Researcher: The binder covers a largely helical, partly aromatic face of an archaeal ArnR1-like winged helix-turn-helix domain-containing protein, along with its N-terminal loop.

The target sequence is: MAAGYRTHVSIIADILSTAKQYSYEGYDSGATVTHLIRKANVPYQRLSSIVSTLTQSGLLYENSAKYKISEKGIEFLKAYSEFKEFAESFGLKI

The starting antibody Fv is: VH: QVQLVQSGAEVKKPGSSVKVSCKASGGFFLFWSIHWVRQAPGQGLEWMGEIVIFLDKADYNQRFKGRVTITADESTSTAYMELSSLRSEDTAVYYCARINMPTDMHALDIWGQGTLVTVSS VL: DIVMTQTPLSLSVTPGQPASISCRSSQSLVDSDGKTLLHWYLQKPGQSPQLLIYEVSNRYSGVPDRFSGSGSGTDFTLKISRVEAEDVGVYYCMQSVQLPFTFGQGTKLEIK

Structure prediction before any mutation:
Amino acid sequence: MAAGYRTHVSIIADILSTAKQYSYEGYDSGATVTHLIRKANVPYQRLSSIVSTLTQSGLLYENSAKYKISEKGIEFLKAYSEFKEFAESFGLKI
Amino acid sequence: QVQLVQSGAEVKKPGSSVKVSCKASGGFFLFWSIHWVRQAPGQGLEWMGEIVIFLDKADYNQRFKGRVTITADESTSTAYMELSSLRSEDTAVYYCARINMPTDMHALDIWGQGTLVTVSS
Amino acid sequence: DIVMTQTPLSLSVTPGQPASISCRSSQSLVDSDGKTLLHWYLQKPGQSPQLLIYEVSNRYSGVPDRFSGSGSGTDFTLKISRVEAEDVGVYYCMQSVQLPFTFGQGTKLEIK
């Protein structure tokens, strides 16, 4: 098995998008593991590995079992959107 | 069109270090992993390690752990490989190559032109 | 480490004749998603390696259809239906199912 960071980029984008959705609502803000599982549609153990990697790499912040998107994570999502638009202009599905 | 262009050939003395650059043009560098593969004269290919750009996370072949450092500068779309404590056995052509992670291909599809590093006293 | 073993290590072929190269791995190359991460590269004289076949049997963009790959699990084959002069070089299999990535020893193809 490849290391957890070899996860499909679209799954990472879904996790970060979910965390972004929940990052802006006061001191209780942040996505829970349940929010992340529902959106990413992957088994818990796989999700846990991915989230750990994203946190260690600075794309997510974790506080009291809640996950918020970082500035680096926001930059990732912006770049991913640009990549998707480019790929779609050549008929590629991402 | 995607290209990887490497820095020029180097001649080094035993015990020194070398740092090879790999500059990307075209494509979306953020979503790549950059891999370093070397080839000693007349020999096969040996994977040295990688860096996953959006994670800024390097992993190394244990044969080189402690001597190899792989880094990247996303703002200049450039990856680097530094090999320290050079020996004559490190004389080789060093290649960078990419995996384009969104395609789920898991193969090194674009390669740099190679950089000859000669280690001699 | 996954050991990749190629046979033959050298191959001399008359132009227009077929060629076949075997690659065996010391363990399964099937990943957790069910993909078999075995790839073939050609290194022409004086050049960088170039991708020919990815995931066992998929031809990379621009690769002629005389190249084909097959196999499963631990046993893989690259075939060239009619060898041309431009096919000379060293052929490598590689696995990317786990780190470190490992290559076969290479198979040198020459024209008689």

Modeller: Every structure and binding effect here comes from computation, not measurement. Numbering is sequential along each chain, and each design is compared with the baseline, the best one so far.

Researcher: Which way does binding move with glutamate in place of heavy Phe54?

Modeller: Sharply downward, in the prediction. This CDR-H2 ring rests on target Ile12 and Phe76, and the variant has no reliable pose. A charge probably suits that oily patch poorly.

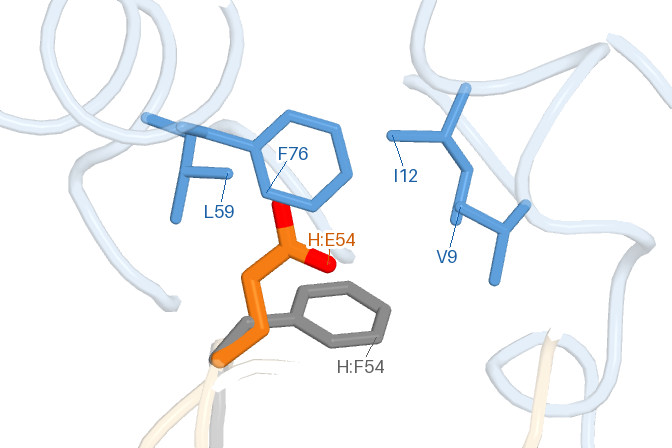
Glutamate (orange) in place of heavy Phe54 (gray), laid onto the earlier pose, with target Val9, Ile12, Leu59 and Phe76 in blue. Only one of the repeated predictions is pictured each time, with dashes for its possible hydrogen bonds; some don't hold up in repeat predictions, and the text doesn't count them.

Researcher: Will tyrosine in place of heavy Val52, with glutamine in place of heavy Pro102, strengthen binding?

Modeller: No, predicted binding is far weaker. Pro102 in CDR-H3 lies against target Val9 and Phe83, while Val52 makes no lasting contact. The variant cannot be placed confidently, and neither substitution can be blamed alone.

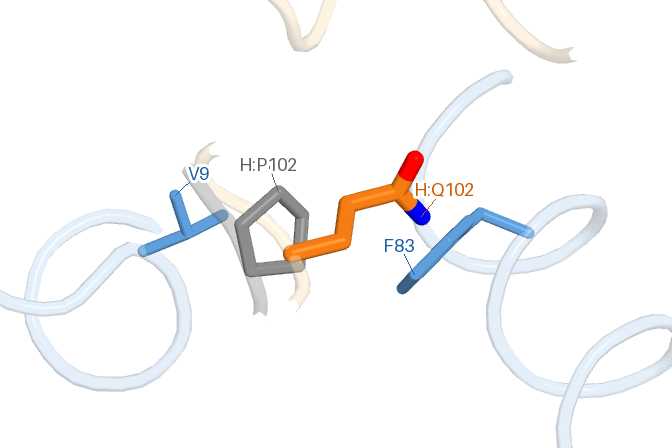
Glutamine in place of heavy Pro102, laid onto the earlier pose, with target Val9 and Phe83.

Researcher: Suppose we have aspartate in place of heavy Glu50 and leucine in place of heavy Ile99. Is the binder poorer?

Modeller: Yes, it is predicted to be far poorer, with an uncertain pose. Neither original residue steadily touches the target, so contacts don't explain this.

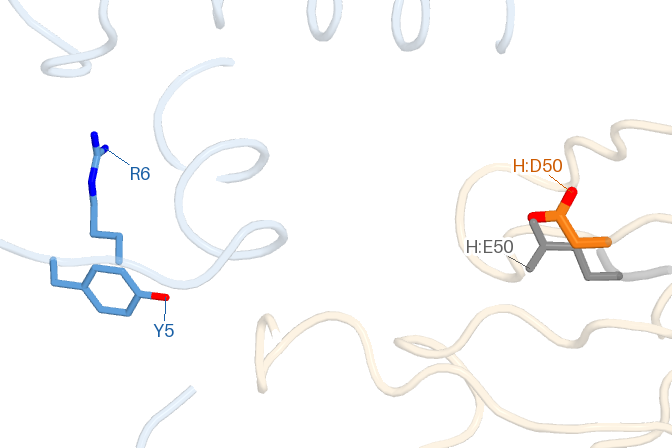
Aspartate in place of heavy Glu50, with target Tyr5 and Arg6.

Researcher: Does valine in place of light Phe101 move binding either way?

Modeller: No real change is expected. Neither side chain keeps hold of the target from this CDR-L3 position, and phenylalanine stays.

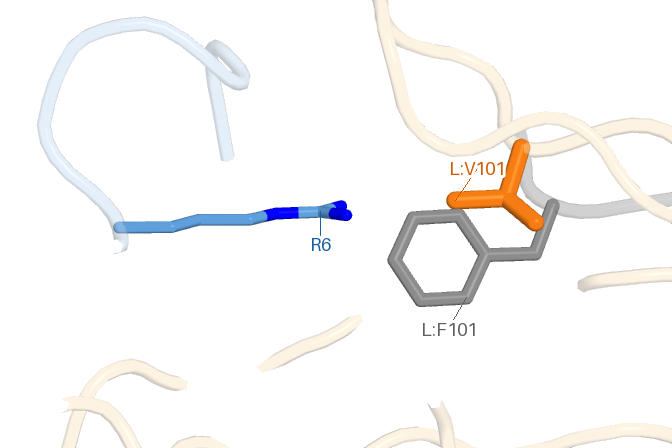
Valine in place of light Phe101, with target Arg6.

Researcher: Will isoleucine in place of heavy Phe28, with valine in place of heavy Pro102, give a stronger grip?

Modeller: No, a much weaker one as modelled, with no dependable pose. Phe28 in CDR-H1 covers target Glu82, Phe83 and Phe86, and Pro102 also meets Phe83. The replacements are hydrophobic too, so shape probably matters at one position or both.

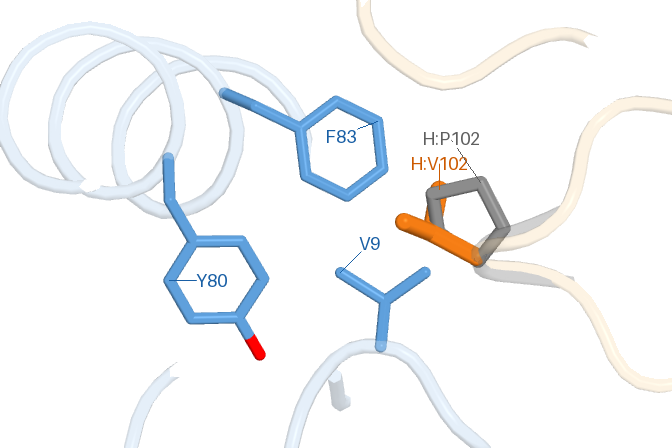
Valine in place of heavy Pro102, laid onto the earlier pose, with target Val9, Tyr80 and Phe83.

Researcher: Suppose glycine sits in place of heavy Phe28. Does binding suffer?

Modeller: Yes, predicted binding suffers badly, and the pose is unresolved. Glycine has no side chain to lay along the target helix, and it may also loosen the loop.

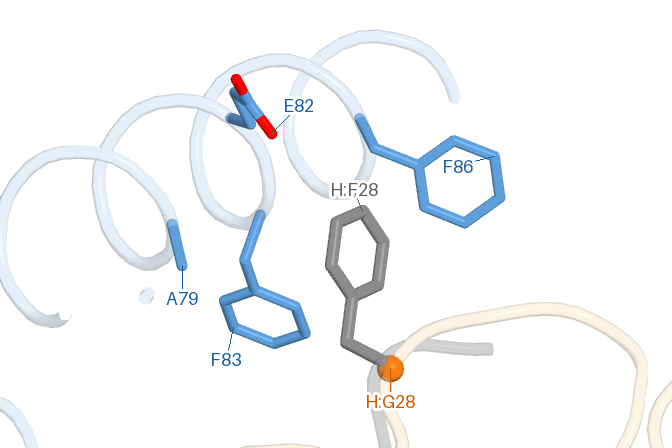
Glycine in place of heavy Phe28, laid onto the earlier pose, with target Ala79, Glu82, Phe83 and Phe86.

Researcher: Where does binding go with tyrosine in place of heavy His106 and threonine in place of light Ser32?

Modeller: Computed binding deteriorates. His106 in CDR-H3 only grazes target Arg6, and Ser32 in CDR-L1 has no steady partner. With the variant's placement uncertain, contacts explain little.

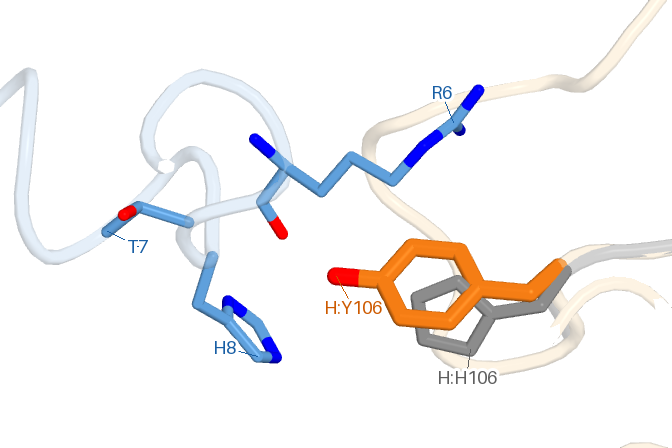
Tyrosine in place of heavy His106, laid onto the earlier pose, with target Arg6, Thr7 and His8.

Researcher: Will phenylalanine in place of heavy Pro102, with valine in place of light Leu99, engage the target more strongly?

Modeller: No, far less strongly, by prediction, and no convincing pose emerges. Leu99 has no regular contact. A bulky ring may crowd the spot where proline meets target Val9 and Phe83, but the substitutions aren't separated.

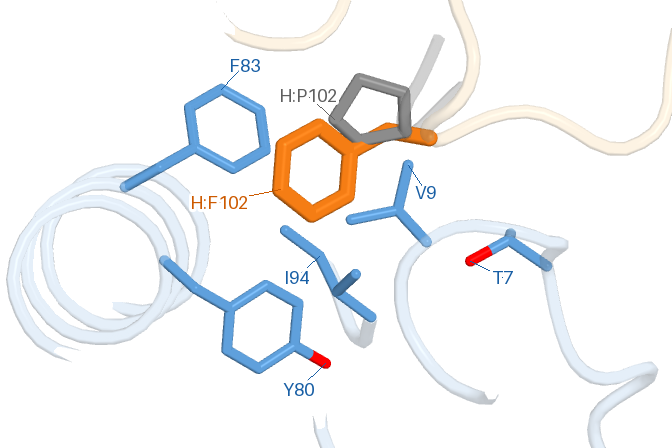
Phenylalanine in place of heavy Pro102, with target Thr7, Val9, Tyr80, Phe83 and Ile94.

Researcher: Suppose there is tyrosine in place of heavy Leu30. Is that a poorer binder?

Modeller: No, a far better one in the prediction. Leucine in CDR-H1 just brushes target Ala79, whereas tyrosine settles against Phe76 and Ala79. The larger ring seems to reach helix surface that leucine leaves uncovered. This becomes the baseline.

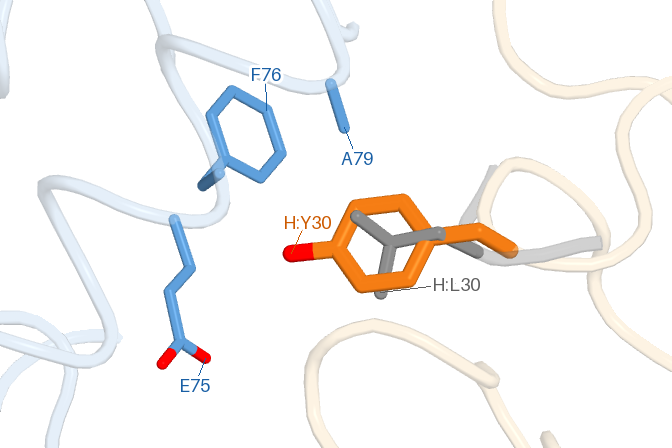
Tyrosine in place of heavy Leu30, with target Glu75, Phe76 and Ala79.

Researcher: What direction does binding take with aspartate in place of heavy Tyr30?

Modeller: Expected binding falls steeply, and the pose becomes unreliable. A short, charged side chain is probably a poor match for nonpolar target Phe76 and Ala79. Tyrosine stays.

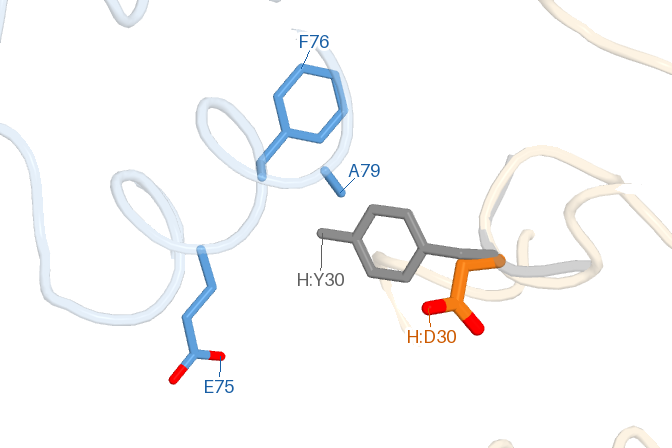
Aspartate in place of heavy Tyr30, laid onto the earlier pose, with target Glu75, Phe76 and Ala79.

Researcher: Will glutamine in place of heavy Phe31 tighten binding?

Modeller: No, modelled binding is much weaker. This CDR-H1 ring nestles among target Val9, Phe76, Ala79, Tyr80 and Phe83. Polar glutamine presumably cannot stand in for it, and the variant has no trustworthy placement.

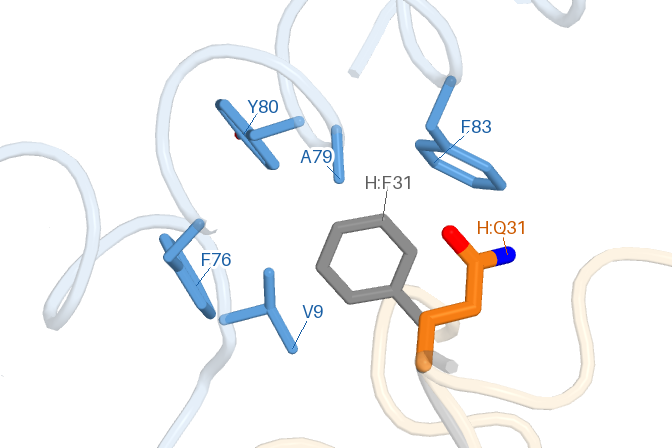
Glutamine in place of heavy Phe31, laid onto the earlier pose, with target Val9, Phe76, Ala79, Tyr80 and Phe83.

Researcher: Suppose we have leucine in place of heavy Met101. Does the binder get worse?

Modeller: No, it is predicted to get better. Methionine in CDR-H3 skims target Thr7 and Val9, while leucine packs against Thr7. The pose also shifts: heavy Phe54 reaches target Thr7, heavy His106 leans on target Arg6, and light Asp31 forms a salt bridge with that arginine. The benefit may therefore be partly indirect. Leucine joins the baseline.

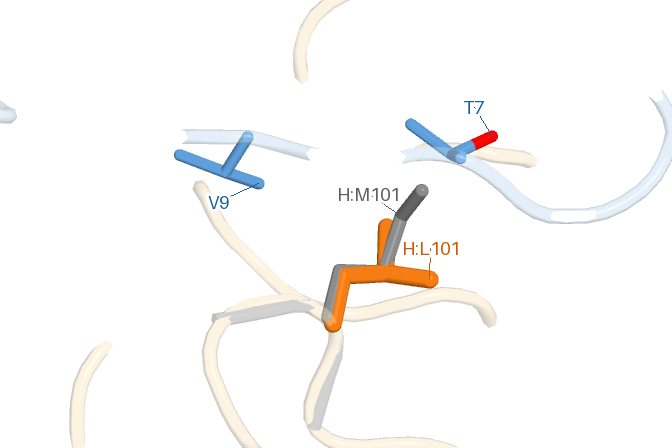
Leucine in place of heavy Met101, with target Thr7 and Val9.

Researcher: How does binding change with histidine in place of heavy Leu55?

Modeller: Predicted binding deteriorates greatly. Leu55 in CDR-H2 lies on target Thr53 and Ser57, with a backbone hydrogen bond to Ser57. Histidine gives no clear pose, perhaps because its flat, polar ring fits poorly.

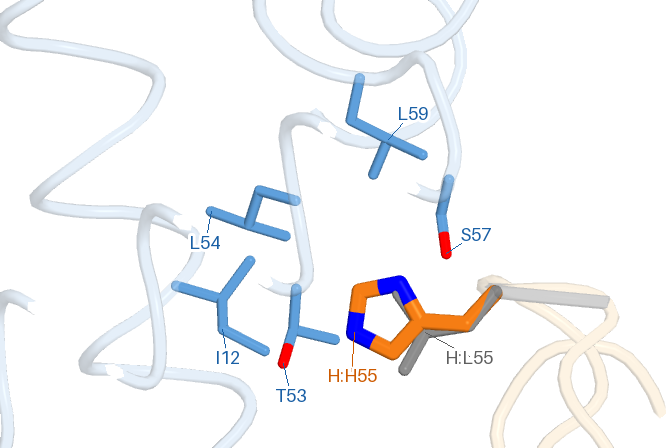
Histidine in place of heavy Leu55, laid onto the earlier pose, with target Ile12, Thr53, Leu54, Ser57 and Leu59.

Researcher: Will methionine in place of heavy Leu55 hold the target more strongly?

Modeller: No, less strongly, as computed. Methionine still meets target Thr53 and Ser57, and heavy Phe54 gains target Leu59, but the hydrogen bond disappears. Leucine's branched shape may seat the backbone better, and it stays.

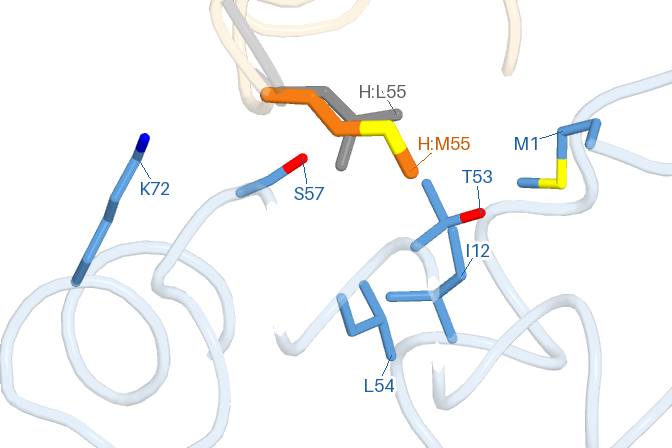
Methionine in place of heavy Leu55, with target residues including Ile12, Thr53, Leu54 and Ser57.

Researcher: Suppose glutamine stands in place of heavy Leu101. Is binding poorer?

Modeller: Yes, it is expected to be poorer. Glutamine gives up the packing on target Thr7 and only grazes Val9. Heavy Phe54 also loses Thr7, and light Asp31 and Asp33 lose their salt bridges to target Arg6. Leucine may support this arrangement better than the longer, more flexible glutamine or methionine.

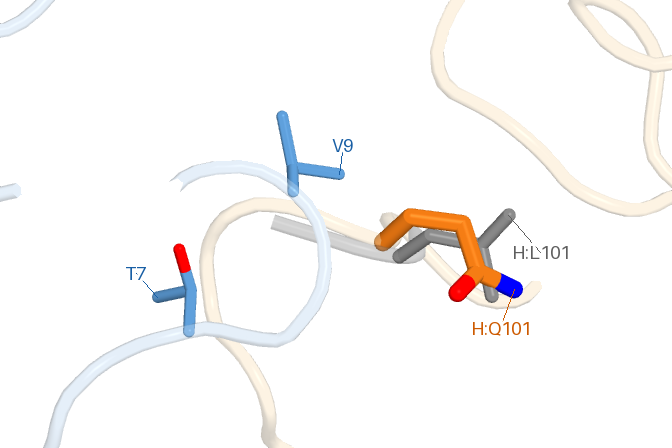
Glutamine in place of heavy Leu101, with target Thr7 and Val9.

Researcher: Which way does binding go with leucine in place of heavy Asn100 and glutamate in place of light Ser32?

Modeller: Predicted binding improves. In CDR-H3, Asn100 has no steady partner, whereas leucine rests on target Phe83. Ser32 hardly reaches target Arg46, whereas the longer, negative glutamate packs against it and forms a salt bridge. Heavy Phe54 also gains target Leu59, and light Lys35 no longer sits near the like charge of target Arg6. Either substitution could be responsible, and both enter the baseline.

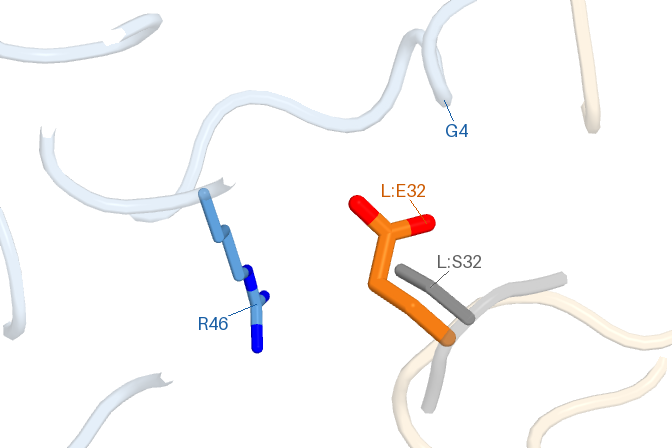
Glutamate in place of light Ser32, with target Gly4 and Arg46.

Researcher: Will tyrosine in place of heavy Phe28 make binding stronger?

Modeller: No, about as strong, by prediction. Either ring lies on target Phe83 and Phe86, so the hydroxyl appears to add little. Phenylalanine stays.

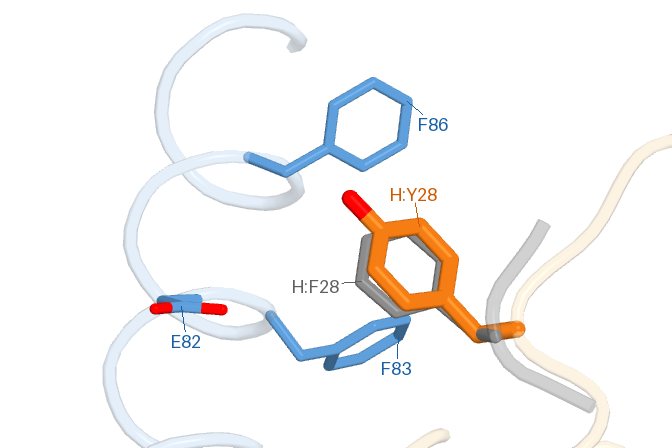
Tyrosine in place of heavy Phe28, with target Glu82, Phe83 and Phe86.

Researcher: Which design ranks best overall?

Modeller: The one carrying heavy Tyr30, Leu100 and Leu101 with light Glu32. It is predicted to bind far better than the start, with a confidently modelled interface.

Its sequence is: VH: QVQLVQSGAEVKKPGSSVKVSCKASGGFFYFWSIHWVRQAPGQGLEWMGEIVIFLDKADYNQRFKGRVTITADESTSTAYMELSSLRSEDTAVYYCARILLPTDMHALDIWGQGTLVTVSS VL: DIVMTQTPLSLSVTPGQPASISCRSSQSLVDEDGKTLLHWYLQKPGQSPQLLIYEVSNRYSGVPDRFSGSGSGTDFTLKISRVEAEDVGVYYCMQSVQLPFTFGQGTKLEIK

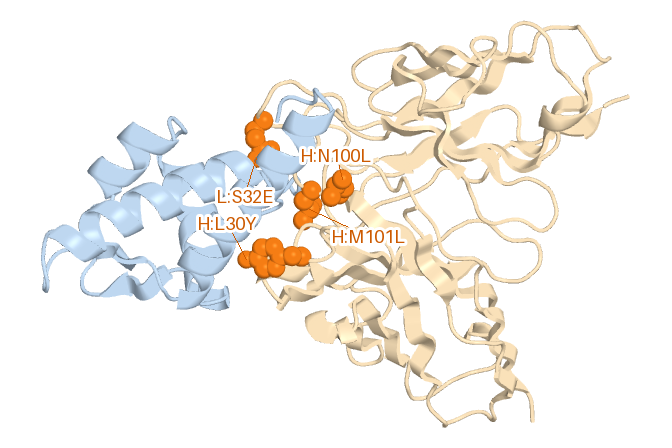
The whole final complex, with the target pale blue, the binder pale orange and side chains that differ from the start as orange spheres.

Researcher: What does this target want from a binder?

Modeller: The predictions favor aromatic rings at heavy 28, 30 and 31 along the target helix from Phe76 to Phe86, with Tyr30 also hydrogen-bonding to the Phe76 backbone. They favor heavy Phe54 against target Ile12, Leu59 and Phe76, and heavy Leu55 against target Thr53 and Ser57. At heavy 101, leucine is preferred, perhaps for its effect on the pose. Heavy Leu100 and Pro102 add nonpolar packing on target Phe83, though neither is varied alone.

Beside that core, the favored design offers acidic partners: light Asp31, Glu32 and Asp33 around target Arg6 and Arg46, and heavy Glu50 hydrogen-bonded to target Tyr5. The predictions argue against acidic residues at heavy 30 or 54, glutamine at heavy 31 or 101, histidine or methionine at heavy 55, and losing the ring at heavy 28.